The target is a HicB family antitoxin from a toxin-antitoxin system of Gammaproteobacteria.

Target sequence: MINILKVDGYSAVVNYDPDIDMFRGEFTDLNGSADFYATTIDDLKKEAKISLDTFLTVCKERNIEPIKTYSGRFNTRIPSELHKKLVLIATVQGKSINDFVKQAIEKEIIEAEIT

Starting nanobody binder, numbered sequentially along the chain: QVQLQESGGGLVQAGGSLRLSCAASGRTISTYTVAWFRQTPGKEREFVAAIIPASGTTLYADSVKGRLTISRGNAKNTVSLQMNVLKPDDTAVYYCAAGFSLKSGDFAYWGQGTQVTVSS

Computed backbone of the complex, before any changes:
Amino acid sequence: MINILKVDGYSAVVNYDPDIDMFRGEFTDLNGSADFYATTIDDLKKEAKISLDTFLTVCKERNIEPIKTYSGRFNTRIPSELHKKLVLIATVQGKSINDFVKQAIEKEIIEAEIT
Amino acid sequence: QVQLQESGGGLVQAGGSLRLSCAASGRTISTYTVAWFRQTPGKEREFVAAIIPASGTTLYADSVKGRLTISRGNAKNTVSLQMNVLKPDDTAVYYCAAGFSLKSGDFAYWGQGTQVTVSS
Repeated sequence: MINILKVDGYSAVVNYDPDIDMFRGEFTDLNGSADFYATTIDDLKKEAKISLDTFLTVCKERNIEPIKTYSGRFNTRIPSELHKKLVLIATVQGKSINDFVKQAIEKEIIEAEIT
Repeated sequence: QVQLQESGGGLVQAGGSLRLSCAASGRTISTYTVAWFRQTPGKEREFVAAIIPASGTTLYADSVKGRLTISRGNAKNTVSLQMNVLKPDDTAVYYCAAGFSLKSGDFAYWGQGTQVTVSS
């Protein structure tokens, strides 16, 4: 179960923080950090909107693109035996390593979103 | 653009009180989370108190709980920090901040700070 709140097309992850006895939310797709806090669900939605709007206002002032961008490039490390199997199986299937990894990631994301 | 200006700092004896004020100019900060931080030389900036915009809910560091009170003026673009039963350990530069993230400490706007000195 994923605790996601959507506000004007932006997504925030919400968790309960027992140290302060409040819900804490943080937007995940902003070019920067914006969080919000509330003790009730109604206040949480209000606080999320206010936090987002203040962030967007400052981005406009500073001419900053508010949405985080991703190049699609990243580095990872896997055990050497797994790497060997990856190369072998991708070759057998006629796939580049990039294509194989892309498809594996897509599968895992789809399965996570179903639950 | 928002500019923040702290006031109300000064020298006070232990057990005394001060009221700090943070005044914003430009746009209103009534829709911003406003926080007070403090810093002594050579140490990292420490969270003191915050007030949440919609609910008016307040948060306090454990070290100041019960002694300090943050409040927001309804018709004014100010936030205040009432500081009671001050201790020498409360000596620091106090900063007002308005903005985005309490957890990361990434705020859009910061004041220049006001010195609070508590003598024994």

All structures and outcomes here are computed predictions, and none has been tested by experiment.

Following the binder edits Lys103 to Arg and Ser104 to Thr, the target is predicted to be bound better than by the starting design. In CDR3, Arg103 still lies against the like-charged target Arg24, but it adds a salt bridge to target Glu26, while a backbone hydrogen bond to target Asp35 drops out. Position 104 only grazes target Ser33 either way. The salt bridge is a plausible cause, though neither edit is tested alone. This candidate becomes the template, the best design so far, on which further edits are made.

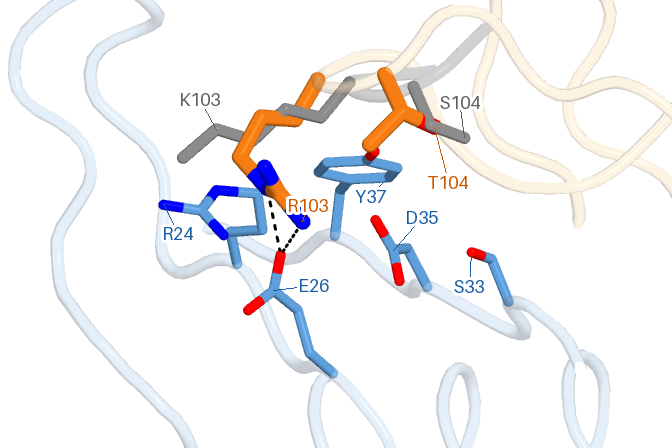
Lys103 to Arg and Ser104 to Thr, with old side chains gray, new ones orange, and target Arg24, Glu26, Ser33 and Asp35 blue. Here and below, any dashes link polar atoms that lie close in one sampled model; the discussion ignores those that don't recur across predictions.

Ala108 to Asp with Tyr109 to Phe, compared with the template, produces far looser predicted binding. Both original residues touch target Val58; Ala108 also has a backbone hydrogen bond to target Arg62, and Tyr109 a hydrogen bond to target Glu61. The candidate cannot be placed reliably. A charge beside valine, the missing tyrosine hydroxyl, or both could be responsible.

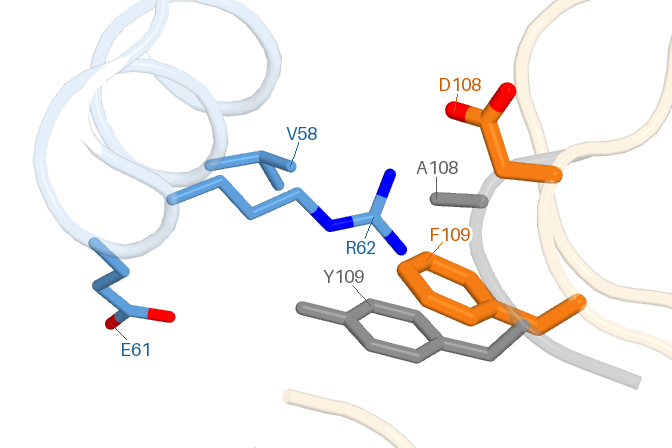
Ala108 to Asp and Tyr109 to Phe beside target Val58, Glu61 and Arg62.

Were the binder to take on Thr57 to Ser and Asp106 to Pro, the expected result would be a large loss of binding. In the template, Thr57 of CDR2 rests on target Met22, and Asp106 of CDR3 brushes target Ser33. No dependable complex emerges after the edits. Serine removes a methyl group and proline restricts the backbone, so either lost packing or a distorted loop is possible.

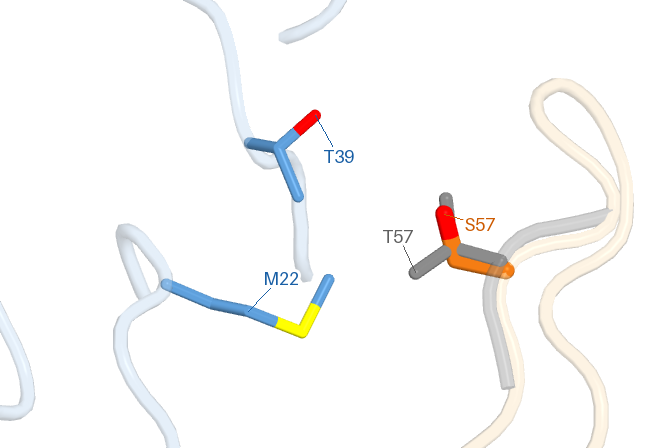
Thr57 to Ser near target Met22 and Thr39.

Assessed next is Tyr32 to Asn; the binder is predicted to underperform the template by a wide margin. The CDR1 tyrosine lies against Thr54 on a target helix, and with asparagine the binding arrangement becomes uncertain. This lone edit suggests that a short polar amide cannot replace the ring's broad packing surface.

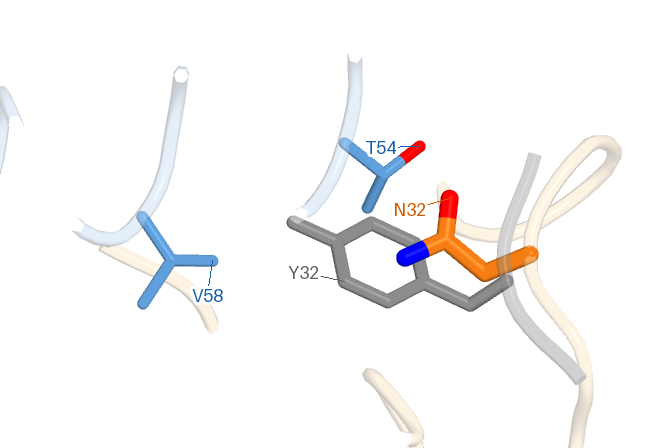
Tyr32 to Asn, overlaid on the template's pose, with target Thr54 and Val58.

With Phe100 to Leu, modelled binding improves. In CDR3, Phe100 contacts target Ala34, Thr54, Phe55 and Val58, where a strand meets a helix. Leucine gives up Ala34, keeps the helix contacts and makes a backbone-to-backbone hydrogen bond with target Asp35, also seen in the starting design. A smaller, more flexible hydrophobic side chain may let the loop sit more comfortably against the strand. Leu100 joins the template.

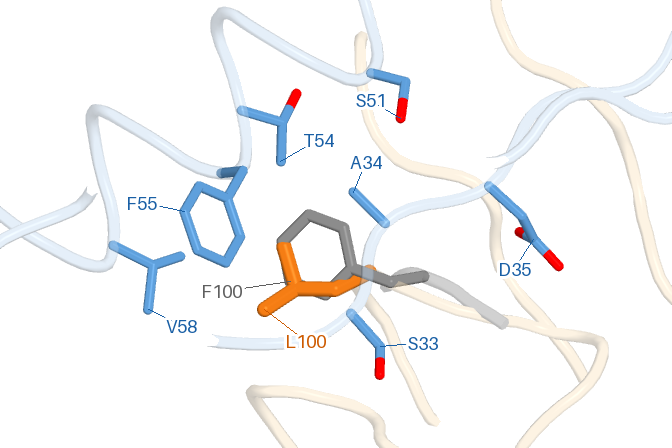
Phe100 to Leu among target Ala34, Asp35, Thr54, Phe55 and Val58.

Following Pro53 to Met and Leu102 to Val, the target is expected to be bound much worse than by the template. Binder Pro53 sits against target Glu47 and Ile50, while Leu102 touches target Tyr37 and has a backbone hydrogen bond to target Asp35. The new contacts are too uncertain to read. Methionine may loosen the CDR2 turn, and the shorter valine may fit the tyrosine less well.

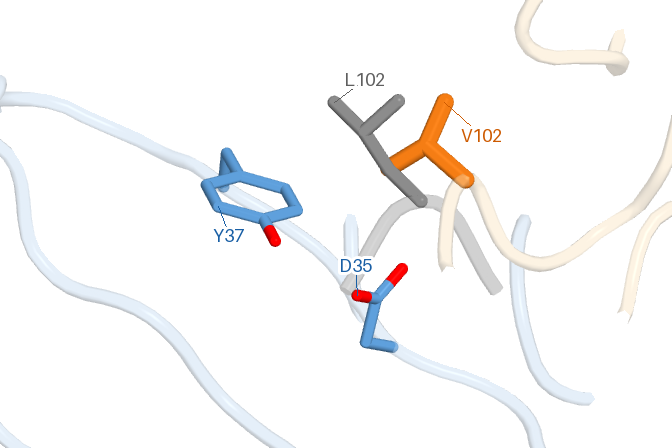
Leu102 to Val, overlaid on the template's pose, with target Asp35 and Tyr37.

Pro53 to Thr with Leu100 to Val gives much weaker computed binding than the template. The edits remove the proline ring from beside target Glu47 and Ile50 and shorten the side chain that reaches target Thr54, Phe55 and Val58. No trustworthy placement results. Both candidates lacking Pro53 fare badly, but each carries a second edit, so the proline's importance remains an inference.

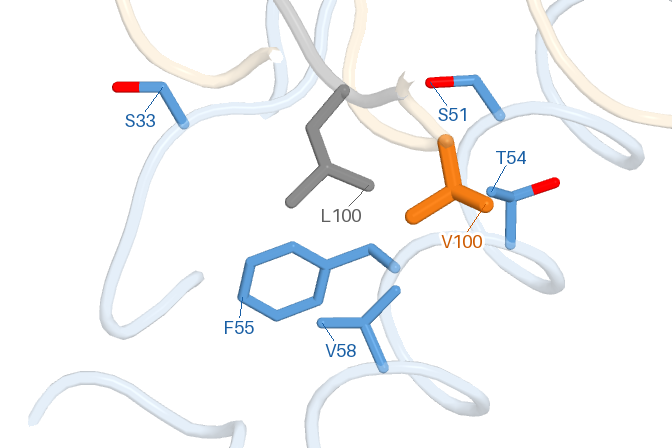
Leu100 to Val, set on the template's pose, with target Thr54, Phe55 and Val58.

Were the binder to adopt Ile52 to Asp and Ser101 to Arg, predicted binding would fall sharply. Ile52 contacts target Tyr37 and Glu47, and Ser101 fits against target Ser33; the edited binder has no well-defined position. Aspartate would bring a negative charge up to the glutamate, and arginine may be too bulky so near the strand.

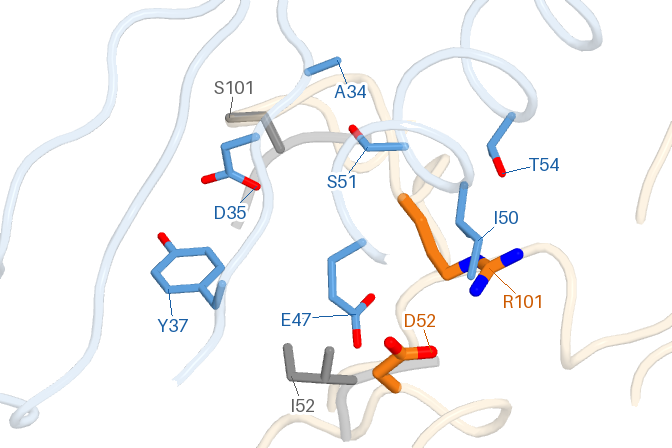
Ile52 to Asp and Ser101 to Arg, set on the template's pose, with target Asp35, Tyr37 and Glu47.

Assessed with Asp106 to Ser and Tyr109 to Leu, the binder falls far short of the template in the prediction. Asp106 only skims target Ser33, whereas Tyr109 lies along target Val58 and Glu61 and hydrogen bonds to the latter. A leucine side chain cannot make that bond, but with paired edits and no reliable complex, the cause stays open.

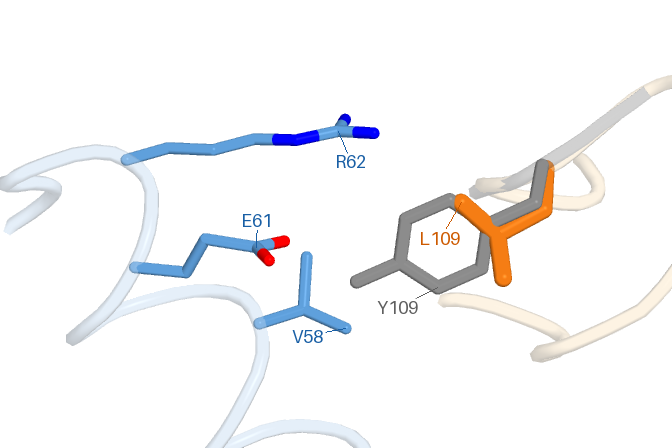
Tyr109 to Leu, overlaid on the template's pose, with target Val58, Glu61 and Arg62.

With Ser55 to Arg and Arg103 to Ala, computed binding worsens greatly. Ser55 holds target Glu47 through backbone and side-chain hydrogen bonds. In the current template, Arg103 touches target Arg24, pairs with Glu26 and has a backbone hydrogen bond to Asp35. The candidate's placement is unresolved. Alanine cannot form the salt bridge, and arginine at 55, though opposite in charge to the glutamate, may be too long to reproduce serine's bonds.

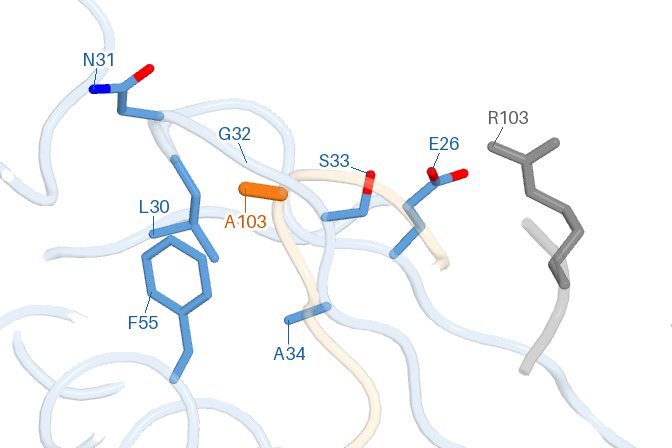
Arg103 to Ala, set on the template's pose, with target Glu26, Ser33 and Ala34.

Following Leu100 to Gln and Arg103 to Lys, the target is predicted to be held far less well than by the template. The binder shifts, and neither position keeps a steady target contact. Gone are leucine's packing against the helix, arginine's bridge to target Glu26 and their backbone bonds to target Asp35. A polar amide probably suits the hydrophobic patch poorly, although the return to lysine may contribute.

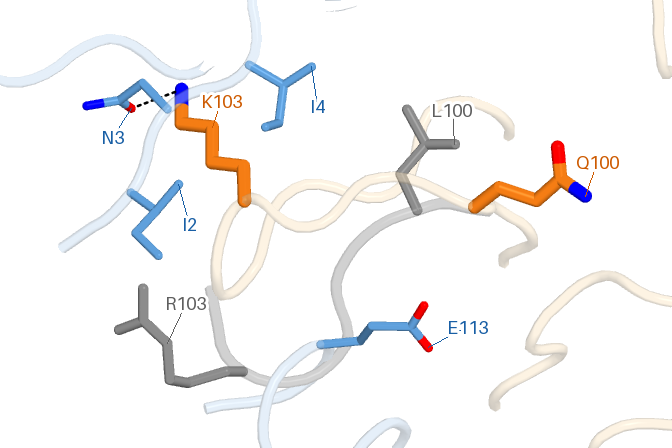
Leu100 to Gln and Arg103 to Lys, with the old binder laid onto the new pose, near target Ile2, Asn3, Ile4 and Glu113.

Leu59 to Trp, compared with the template, produces far looser modelled binding. This CDR2 leucine meets target Ile20 and Met22, and with tryptophan no convincing complex is found. The patch is hydrophobic, but it may lack room for a large, rigid ring system.

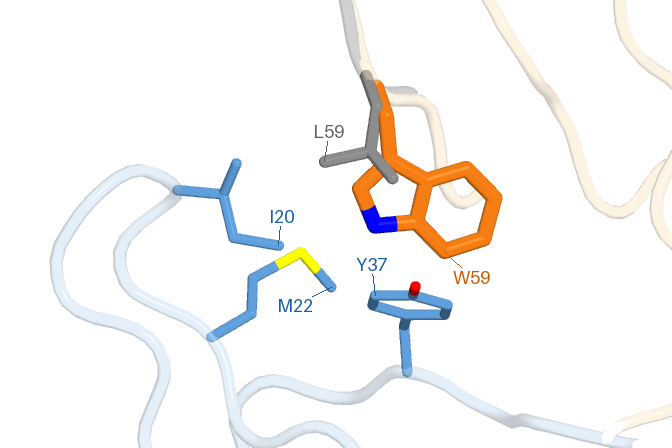
Leu59 to Trp, overlaid on the template's pose, with target Ile20, Met22 and Tyr37.

Were the binder to take on Leu100 to Tyr and Thr104 to Val, a large loss of binding would be expected. Leu100 nestles against target Thr54, Phe55 and Val58, while Thr104 hardly reaches target Ser33. Their replacements cannot be located with confidence. Since phenylalanine is tolerated at 100, tyrosine's extra hydroxyl is a suspect, but so is the accompanying valine.

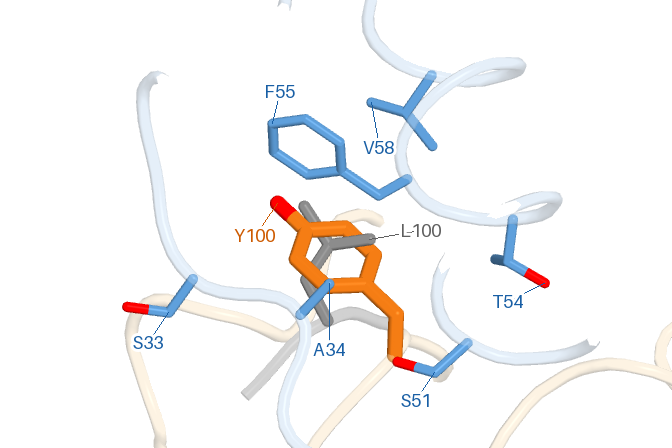
Leu100 to Tyr among target Ala34, Thr54, Phe55 and Val58.

Assessed next is Ala54 to Ser; the binder is predicted to underperform the template. This CDR2 position keeps its backbone hydrogen bond to target Glu47, and the new hydroxyl gains no target partner. Elsewhere, binder Arg103 moves off target Arg24, losing both packing and a like-charge encounter. These contacts do not clearly explain the decline.

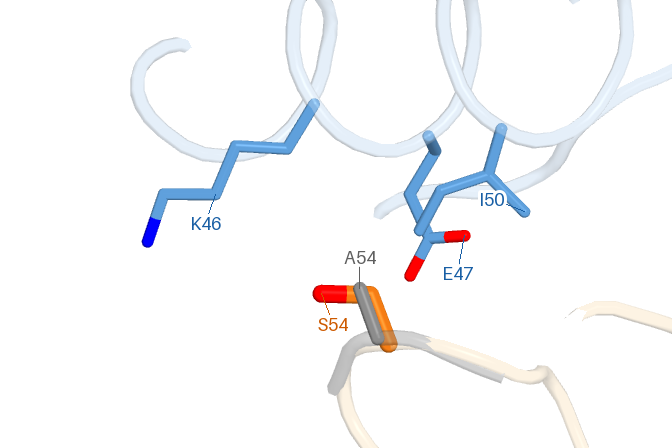
Ala54 to Ser beside target Lys46, Glu47 and Ile50.

With Ser55 to Ile and Leu102 to Ser, expected binding drops steeply. Isoleucine lacks the hydroxyl that bonds to target Glu47, and serine offers little of the surface that leucine lays against target Tyr37. The complex is too uncertain to show what replaces those contacts, and either mismatch could account for the loss.

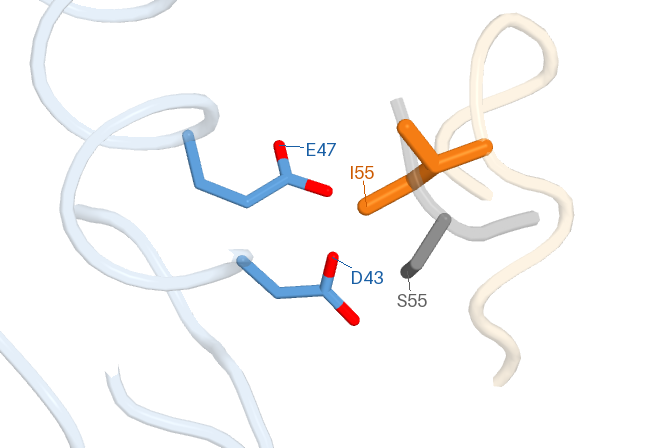
Ser55 to Ile, set on the template's pose, with target Asp43 and Glu47.

Following Ile52 to Met and Ser55 to Thr, the target is predicted to be bound better than by the template. Met52 keeps the contacts with target Tyr37 and Glu47. Thr55 preserves serine's hydrogen bonds and adds packing against target Asp43, Lys46 and Glu47. Binder Leu59 also gains target Tyr37, while binder Tyr109 leaves target Val58. Keeping the hydroxyl while adding a methyl group plausibly helps, as may methionine's flexibility. Both edits enter the template.

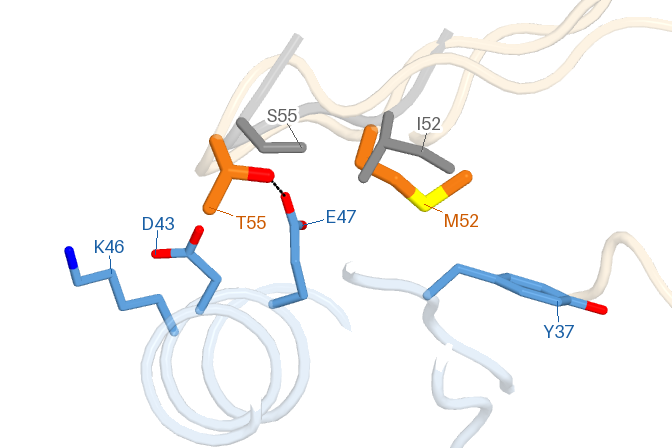
Ile52 to Met and Ser55 to Thr with target Tyr37, Asp43, Lys46 and Glu47.

Asp106 to Leu with Ala108 to Leu produces tighter computed binding than the template. Leu106 settles against target Ser33, which aspartate only grazed. Leu108 keeps target Val58 and trades a backbone hydrogen bond to target Arg62 for packing against it. Binder Ser101 and Thr104 gain hydrogen bonds to target Ser33, though Leu100 loses touch with target Val58. The added nonpolar bulk may seat CDR3 more snugly, and the pair is carried forward.

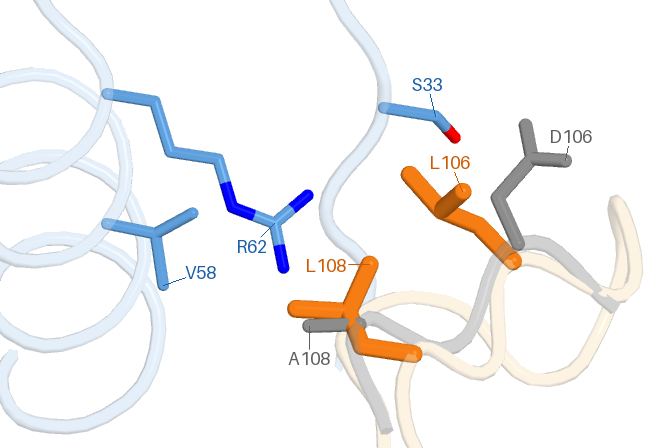
Asp106 to Leu and Ala108 to Leu beside target Ser33, Val58 and Arg62.

Were the binder to adopt Leu100 to Trp, the predicted result would be a severe loss of binding. Tryptophan retains the backbone bond to target Asp35 and contact with Phe55, but touches target Val58 in place of Thr54. Binder Thr57 loses target Ala38, and binder Thr104 loses its hydrogen bond to target Ser33. The bulky ring seems to fit only by disturbing other parts of the interface.

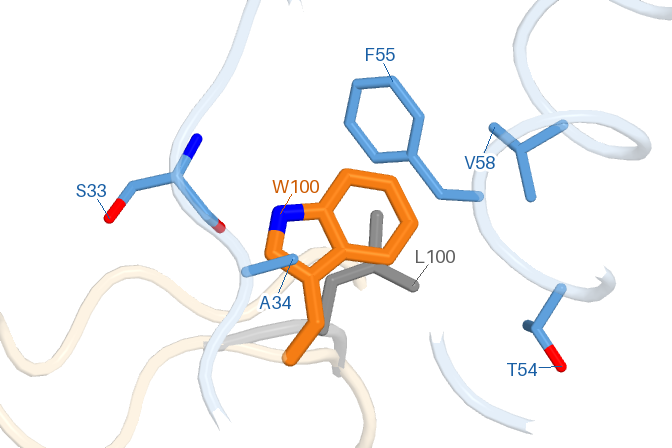
Leu100 to Trp among target Ser33, Thr54, Phe55 and Val58.

Assessed with Leu102 to Thr, the binder trails the template in modelled binding. Threonine keeps the contact with target Tyr37 and the backbone bond to target Asp35, and adds a side-chain hydrogen bond to that aspartate. Binder Leu100 gains target Ala34. However, binder Ser101 loses its hold on target Ser33, and binder Arg103 its backbone bond to Asp35. The neighbours' losses apparently outweigh the new bond, and the template stands.

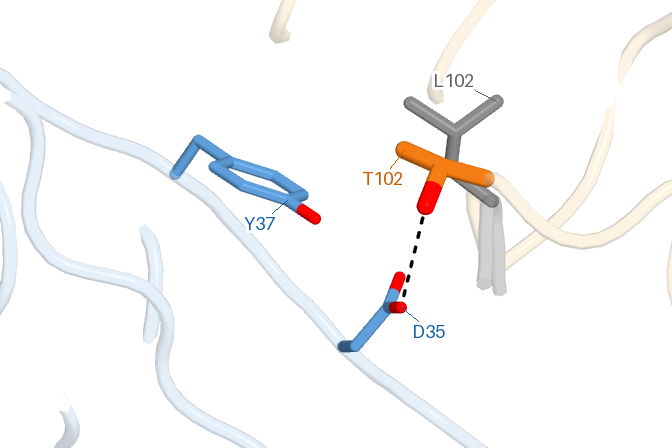
Leu102 to Thr with target Asp35 and Tyr37.

The best design overall carries Ile52 to Met, Ser55 to Thr, Phe100 to Leu, Lys103 to Arg, Ser104 to Thr, Asp106 to Leu and Ala108 to Leu. It is predicted to bind far better than the starting design, and its interface is modelled with confidence.

Final sequence: QVQLQESGGGLVQAGGSLRLSCAASGRTISTYTVAWFRQTPGKEREFVAAIMPATGTTLYADSVKGRLTISRGNAKNTVSLQMNVLKPDDTAVYYCAAGLSLRTGLFLYWGQGTQVTVSS

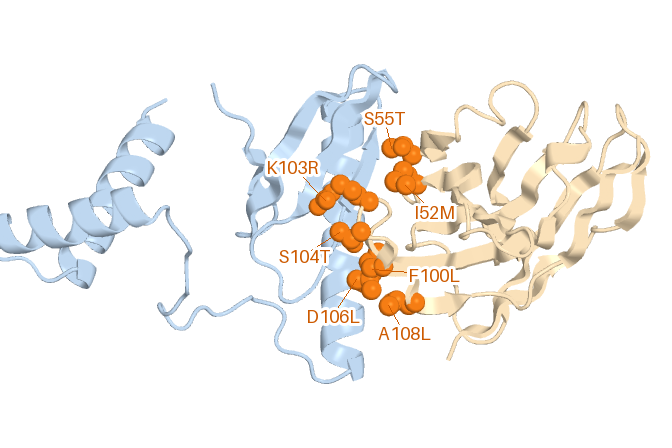
The whole final complex, with the target pale blue, the binder pale orange and side chains that differ from the start as orange spheres.

The predictions favor a binder whose CDR3 runs along target Ser33 to Tyr37, with backbone hydrogen bonds from positions 100, 102 and 103 to target Asp35. Single edits give the clearest guidance. Position 100 wants a medium-sized hydrophobic side chain against target Thr54 and Phe55, with leucine ahead of phenylalanine and far ahead of tryptophan. At 102, beside target Tyr37, leucine is preferred to threonine. Paired edits support arginine at 103 for target Glu26, threonine at 104 and leucine at 106 around target Ser33, and leucine at 108 against target Val58 and Arg62.

In CDR2, the favored arrangement surrounds target Glu47 with a nonpolar Met52, a small Ala54 and a hydroxyl-bearing Thr55. Binder Pro53 covers target Ile50, and Thr57 and Leu59 cover target Met22. In CDR1, the aromatic Tyr32 is worth keeping against target Thr54, while the unedited Arg27 supplies a salt bridge to target Glu61.

The predictions argue against tryptophan at binder positions 59 or 100, asparagine at 32 and serine at 54. Less certainly, because the edits come in pairs, they discourage a negative charge at 52 or 108, arginine at 101, loss of the hydroxyl at 55, and replacement of Pro53 or Tyr109. Overall, they favor modest adjustments in packing that preserve the hydrogen bonding to target Asp35 and Glu47.